The binder in this story covers a patch of beta strands and neighbouring loops on the RanBD1 domain of human RanBP2, an E3 SUMO-protein ligase. The surface mixes aromatic and aliphatic side chains with polar and charged ones. All structures and binding effects described here are computed, not measured.

The target sequence: YFEPVVPLPDLVEVSSGEENEQVVFSHRAKLYRYDKDVGQWKERGIGDIKILQNYDNKQVRIVMRRDQVLKLCANHRITPDMTLQNMKGTERVWLWTACDFADGERKVEHLAVRFKLQDVADSFKKIFDEAKTAQEK

The starting design, a 90-residue minibinder: NKKLKKIKKLADKYEKIKKSKKKREEFKEKYKDEFLELFDFLVNLLIEIAKKSGSGSKKEIIIGKYKDFDFDEEDKLEIMLYLLDEFKSQ

Computed backbone of the complex, before any changes:
């Protein structure tokens, strides 16, 4: 039998963020997800985590794709009730909870992002908070 | 317990130098191997201490965020300074 050619989904599908969104933050990071079934943080992806702002309605979301396959590992809005929590002893990690769509369906996920440099983590926090405020106006 | 004795010694030494950024960096380098060896032990110890405390559930939740997270060595060294300070305040 000849195996059918299954094209990978185009990285610029409807959720790509290139059609009508501005990249207001982008930097390499490692993303973790808390797996409550086993009580452990597990790596979810390594790549560029981005904050995207829609040109028309100013809504903002977090999008992240894994380096190798460029498959989504984070995709959700920054909502007004969402807060970044710090982790004492490191200034390079942020924690938050989101209703994420990266897997193609809504799942409440407990997420953590780790940056290599503190300055980058500080910038992520600043832009996250500014985006949250701007989109409510 | 041998690991507990090491933690007590490290916490006492750290208390003497914790206000100097230069000495904190030197401390992390000097005790790097012990910090990496003792990281998980100290996290679990602080969780157990918090469970036995009358106000322990709040501290248990805070320290629990450090359990089983895939930190690299640089993070673990910096976090150990925080954890030693927490241990000393117990």
């Amino acid at each position: 039998y000849f195996e059918p050619v299954v094209p990978l989904p185009d990285l610029v599908e409807v959720s790509s963020g290139e059609e009508n969104e501005q990249v207001v933050f982008s930097h390499r990071a490692k993303l973790y997800r808390y797996d409550k079934d086993v009580g452990q943080w597990k790596e979810r992806g390594i790549g560029d985590i981005k904050i995207l702002q829609n040109y028309d309605n100013k809504q903002v979301r977090i999008v992240m794709r894994r380096d190798q396959v460029l498959k989504l590992c984070a995709n959700h809005r920054i909502t007004p009730d969402m807060t970044l929590q710090n982790m004492k002893g490191t200034e390079r990690v942020w924690l938050w909870t989101a209703c994420d769509f990266a897997d193609g369906e809504r799942k409440v996920e407990h997420l953590a992002v780790r940056f290599k440099l503190q300055d980058v983590a500080d910038s992520f926090k600043k832009i996250f908070d500014e985006a949250k405020t701007a989109q409510e106006k | 317990n041998k690991k507990l004795k090491k933690i007590k010694k490290l916490a006492d030494k750290y208390e003497k130098i914790k206000k100097s950024k230069k000495k904190r960096e030197e401390f992390k380098e000097k005790y790097k191997d012990e910090f990496l060896e003792l990281f998980d032990f100290l996290v679990n110890l602080l969780i157990e201490i918090a469970k036995k405390s009358g106000s322990g559930s709040k501290k248990e939740i805070i320290i629990g965020k450090y359990k089983d997270f895939d930190f690299d060595e640089e993070d673990k060294l910096e976090i150990m300074l925080y954890l030693l300070d927490e241990f000393k305040s117990q």

The target's strands contribute residues such as K30, Y32, Y34, W41 and R114, and its loops add M87, K88, G89, T90 and R92. The starting design, our first parent sequence, cannot be placed reliably on the target. Each variant is compared with the parent sequence, meaning the best design so far.

What is the expected binding outcome of Y66F/F69T? Binder Y66 sits in helix 3 and F69 in the following loop, neither with contacts we can trust.

Result: Probably unchanged binding. The variant still has no settled position, and both mutations are dropped.

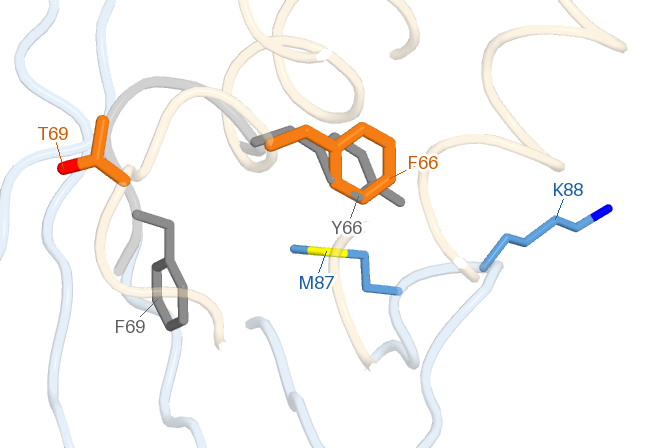
Y66F/F69T near target M87 and K88, with the old binder laid onto the new pose, old side chains in gray, new ones in orange and target residues in blue. Each close-up shows one of several predicted models, with close polar atoms joined by dashes; only those that persist from model to model count as bonds in the text.

Should Y66E, which replaces the same tyrosine with an acid, be considered a gain-of-binding variant?

Result: No, the predicted effect is neutral. Placement remains just as uncertain, and the parent sequence stays.

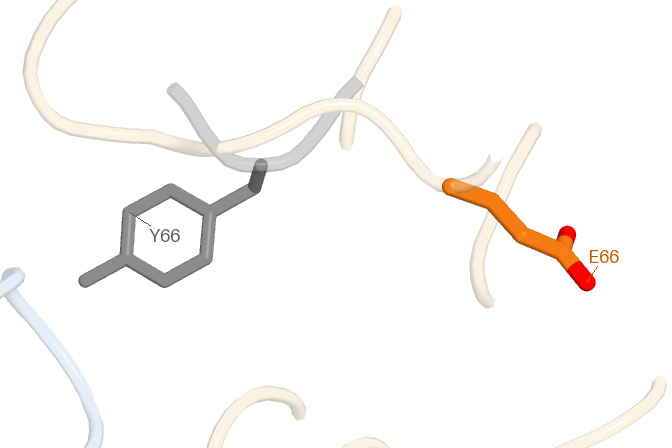
Y66E, with the old binder laid onto the new pose and no target residue close enough to draw.

Does K65S weaken binding? It shortens a long, charged helix 3 residue that has no dependable contacts.

Result: No, it is predicted to strengthen it greatly. The binder now docks with S65 against target W41. A small side chain probably lets the helix approach where lysine would not fit. K65S is carried forward.

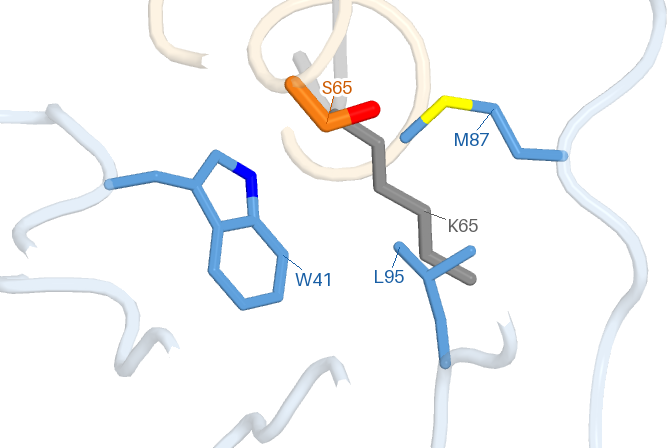
K65S beside target W41, M87 and L95, with the old binder laid onto the new pose.

Is binding to the target preserved in the I79W variant? Binder I79, in helix 4, only grazes target G89.

Result: No, predicted binding is sharply reduced. The binder loses its defined placement, perhaps because tryptophan is too bulky to lie against this loop. I79 stays.

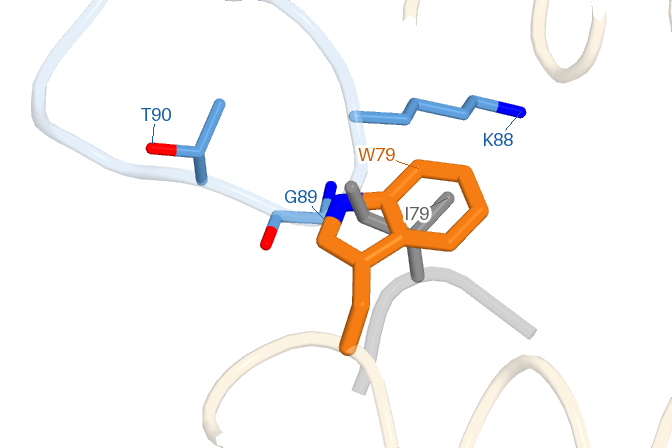
I79W with target K88, G89 and T90.

Is the D70Y variant worth pursuing for binding? The binder's loop residue D70 forms salt bridges with target K30 and R114, a hydrogen bond to Y32 and a backbone hydrogen bond to R114.

Result: Yes, it is predicted to bind better. Y70 keeps only the backbone bond, but binder D75 gains a salt bridge with target R114, and binder E78 meets target G89. These gains may offset the local losses. D70Y joins the parent sequence.

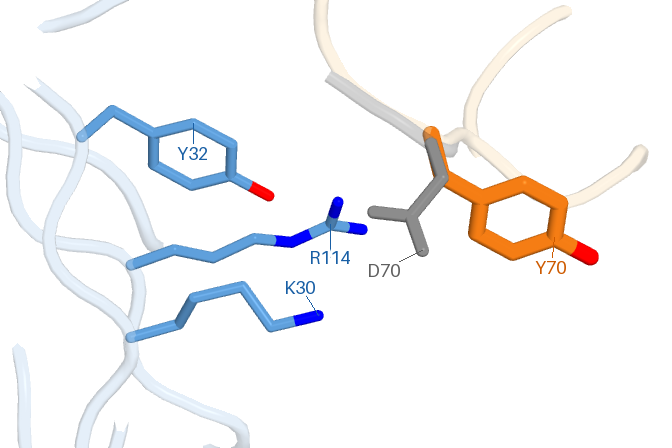
D70Y with target K30, Y32 and R114.

Is binding impaired by I62R? Binder I62, in helix 3, makes only glancing contact with target Q85.

Result: Yes, severely impaired in the prediction. R62 merely brushes target L95, so the contacts do not explain the drop. I62 is retained.

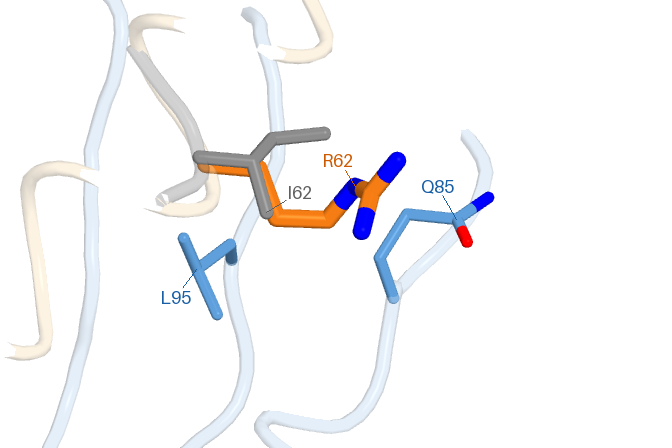
I62R with target Q85 and L95.

What is the expected binding outcome of S65A? In the current parent sequence, S65 rests against target W41 and M87.

Result: Probably improved binding. A65 touches the same pair. Its methyl group likely suits these nonpolar neighbours better than a hydroxyl does, and alanine also favors helices. S65A is kept.

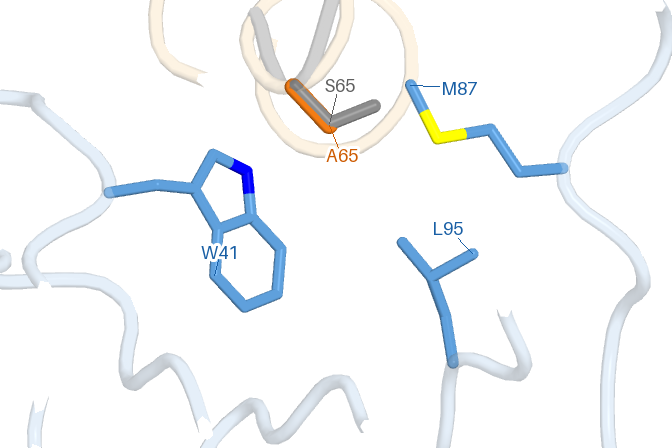
S65A with target W41, M87 and L95.

Should D68T be considered a gain-of-binding variant? Binder D68, in helix 3, lies against target Q40 and W41 and hydrogen bonds to the W41 backbone.

Result: No, it is predicted to lose binding heavily. T68 still touches W41, but the hydrogen bond and the Q40 contact vanish. Although binder F69 picks up target V93, binder Y70, F71 and D75 all lose interactions with target R114. The aspartate, which stays, may anchor this whole stretch.

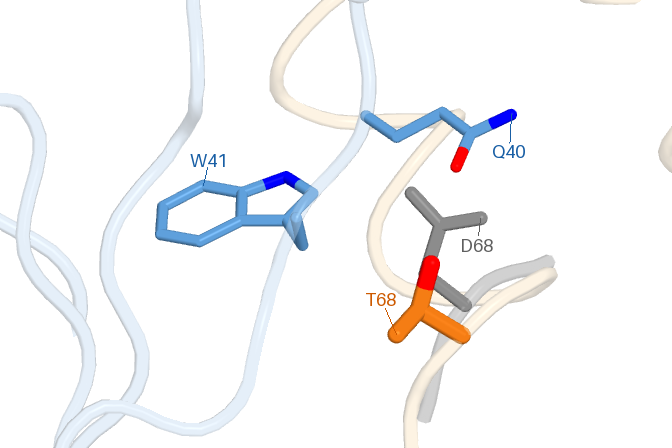
D68T with target Q40 and W41.

Does F69I weaken binding? The binder's loop residue F69 nestles among target Y32, W41, M87 and A112.

Result: No, modelled binding looks unaffected. I69 keeps only Y32. Binder Y70 gains a backbone hydrogen bond to target Y32, binder F71 trades target R114 for V93, and binder E78 leaves target G89. The loop seems to compensate by rearranging, but with no gain, F69 remains.

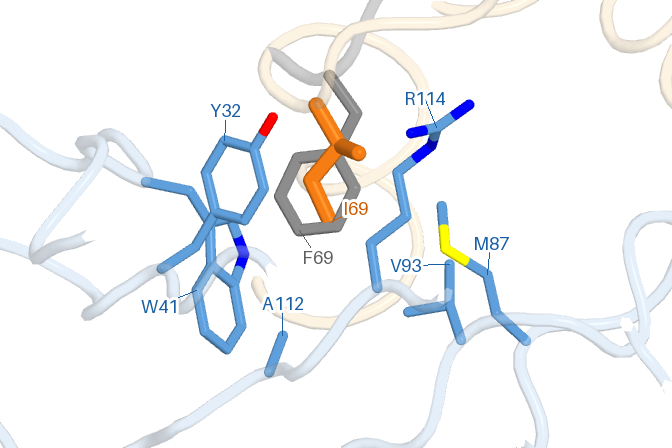
F69I with target Y32, W41, M87, V93, A112 and R114.

Is binding preserved in the F71W variant? Binder F71, in the same loop, leans on target M87, T90 and R114.

Result: Yes, it is computed to be essentially preserved. W71 meets the same residues, while binder Y66 loses contact with target K88. The larger ring appears to fit without adding anything, and it is not adopted.

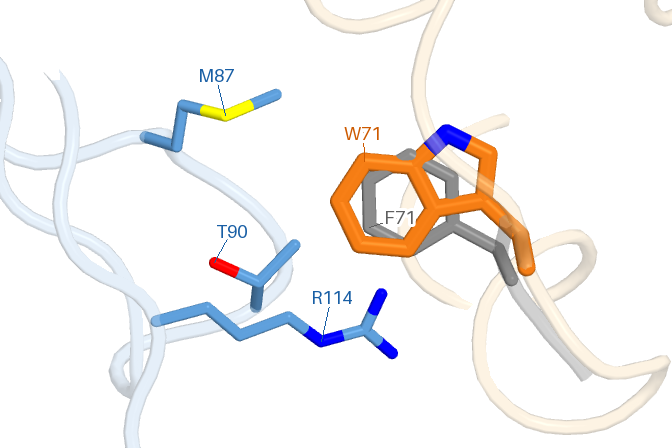
F71W with target M87, T90 and R114.

Is A65N worth pursuing for binding? It puts an amide where binder A65 tucks against target W41 and M87.

Result: No, it is expected to bind far worse. The binder no longer docks convincingly, so A65 stays. Alanine and serine work where asparagine and lysine do not, which suggests a tight size limit.

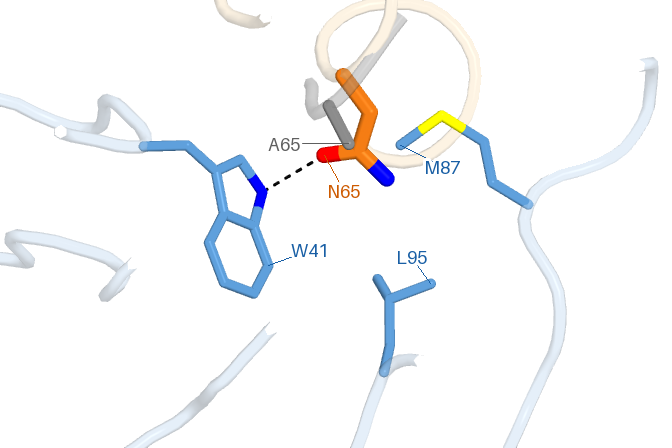
A65N with target W41, M87 and L95.

Is binding impaired by K58Y? Binder K58, in helix 3, just reaches target Q85.

Result: No, predicted binding is preserved. Y58 hydrogen bonds to Q85 and contacts target H110, but binder I61 loses H110 and binder E78 loses target G89. The changes may cancel, and the parent sequence stands.

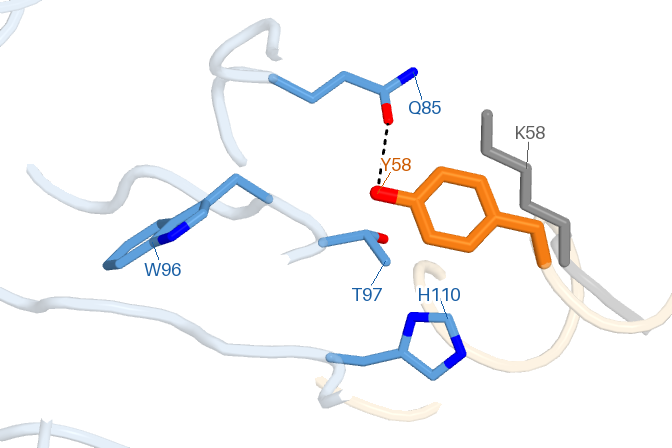
K58Y with target Q85, W96, T97 and H110.

What is the expected binding outcome of I61L/D75E? Binder I61, in helix 3, contacts target Y34, W41 and H110, with a backbone hydrogen bond to W41. Binder D75, in helix 4, forms salt bridges with target R92 and R114.

Result: Probably unchanged binding. Both replacements keep those interactions, plausibly because the chemistry is conserved. Binder K58 settles against target Q85, while binder Y66 and F71 lose their packing against target K88 and R114, respectively. Neither mutation is kept.

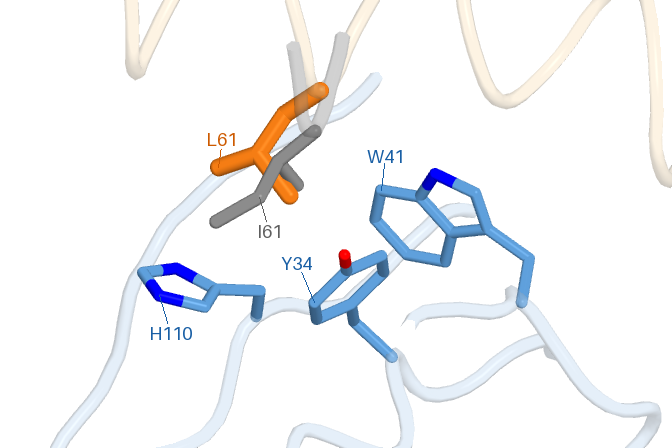
I61L with target Y34, W41 and H110.

Should I63L/Y70D be considered a gain-of-binding variant? Binder I63, in helix 3, has no consistent target contact, and Y70 makes its backbone hydrogen bond to target R114.

Result: Yes, it gains slightly in predicted binding and becomes the parent sequence. L63 also lacks a lasting contact. D70 keeps the backbone bond and recovers its links to target K30, Y32 and R114, though it sits near the target's negatively charged E43, and binder E78 leaves target G89. Neither mutation can be credited alone, especially as tyrosine beats aspartate in an earlier background.

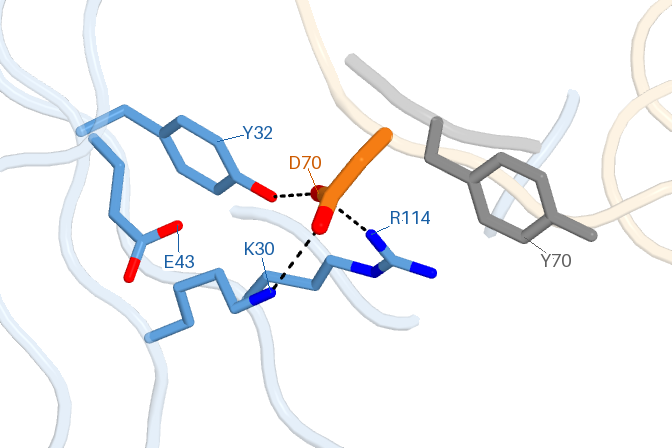
Y70D with target K30, Y32, E43 and R114.

That variant is the best design overall: NKKLKKIKKLADKYEKIKKSKKKREEFKEKYKDEFLELFDFLVNLLIEIAKKSGSGSKKEIILGAYKDFDFDEEDKLEIMLYLLDEFKSQ

With position 70 back to aspartate, it differs from the start only by I63L/K65A, yet it has a confidently modelled interface and far better predicted binding.

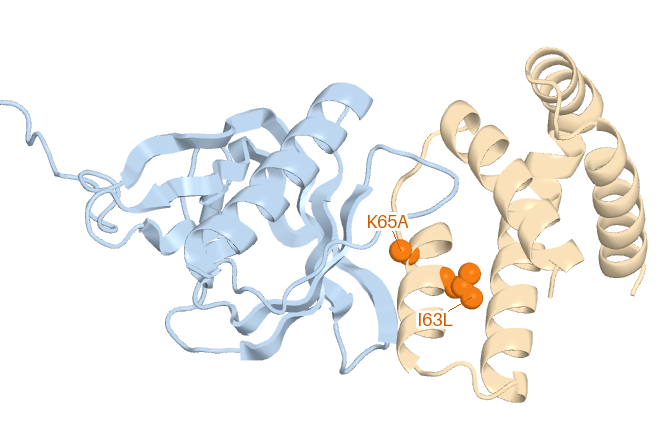
The final complex, with the target in pale blue, the binder in pale orange and the side chains changed by I63L/K65A as orange spheres.

So what does this target want? Above all, the predictions favor a very small side chain at binder position 65, preferably alanine, against target W41 and M87. Around it they favor an aliphatic residue at 61, facing target Y34 and W41, and an aspartate at 68, bonded to the W41 backbone.

Hydrophobic residues at binder positions 69 and 71 extend the interface, with some freedom of shape. Position 70 accepts aspartate or tyrosine, and either acid at 75 pairs with target R92 and R114. Binder Y66, I79 and Y82 cover the target loop from M87 to T90. The choices to avoid in the binder, according to the predictions, are lysine or asparagine at 65, threonine at 68, arginine at 62 and tryptophan at 79.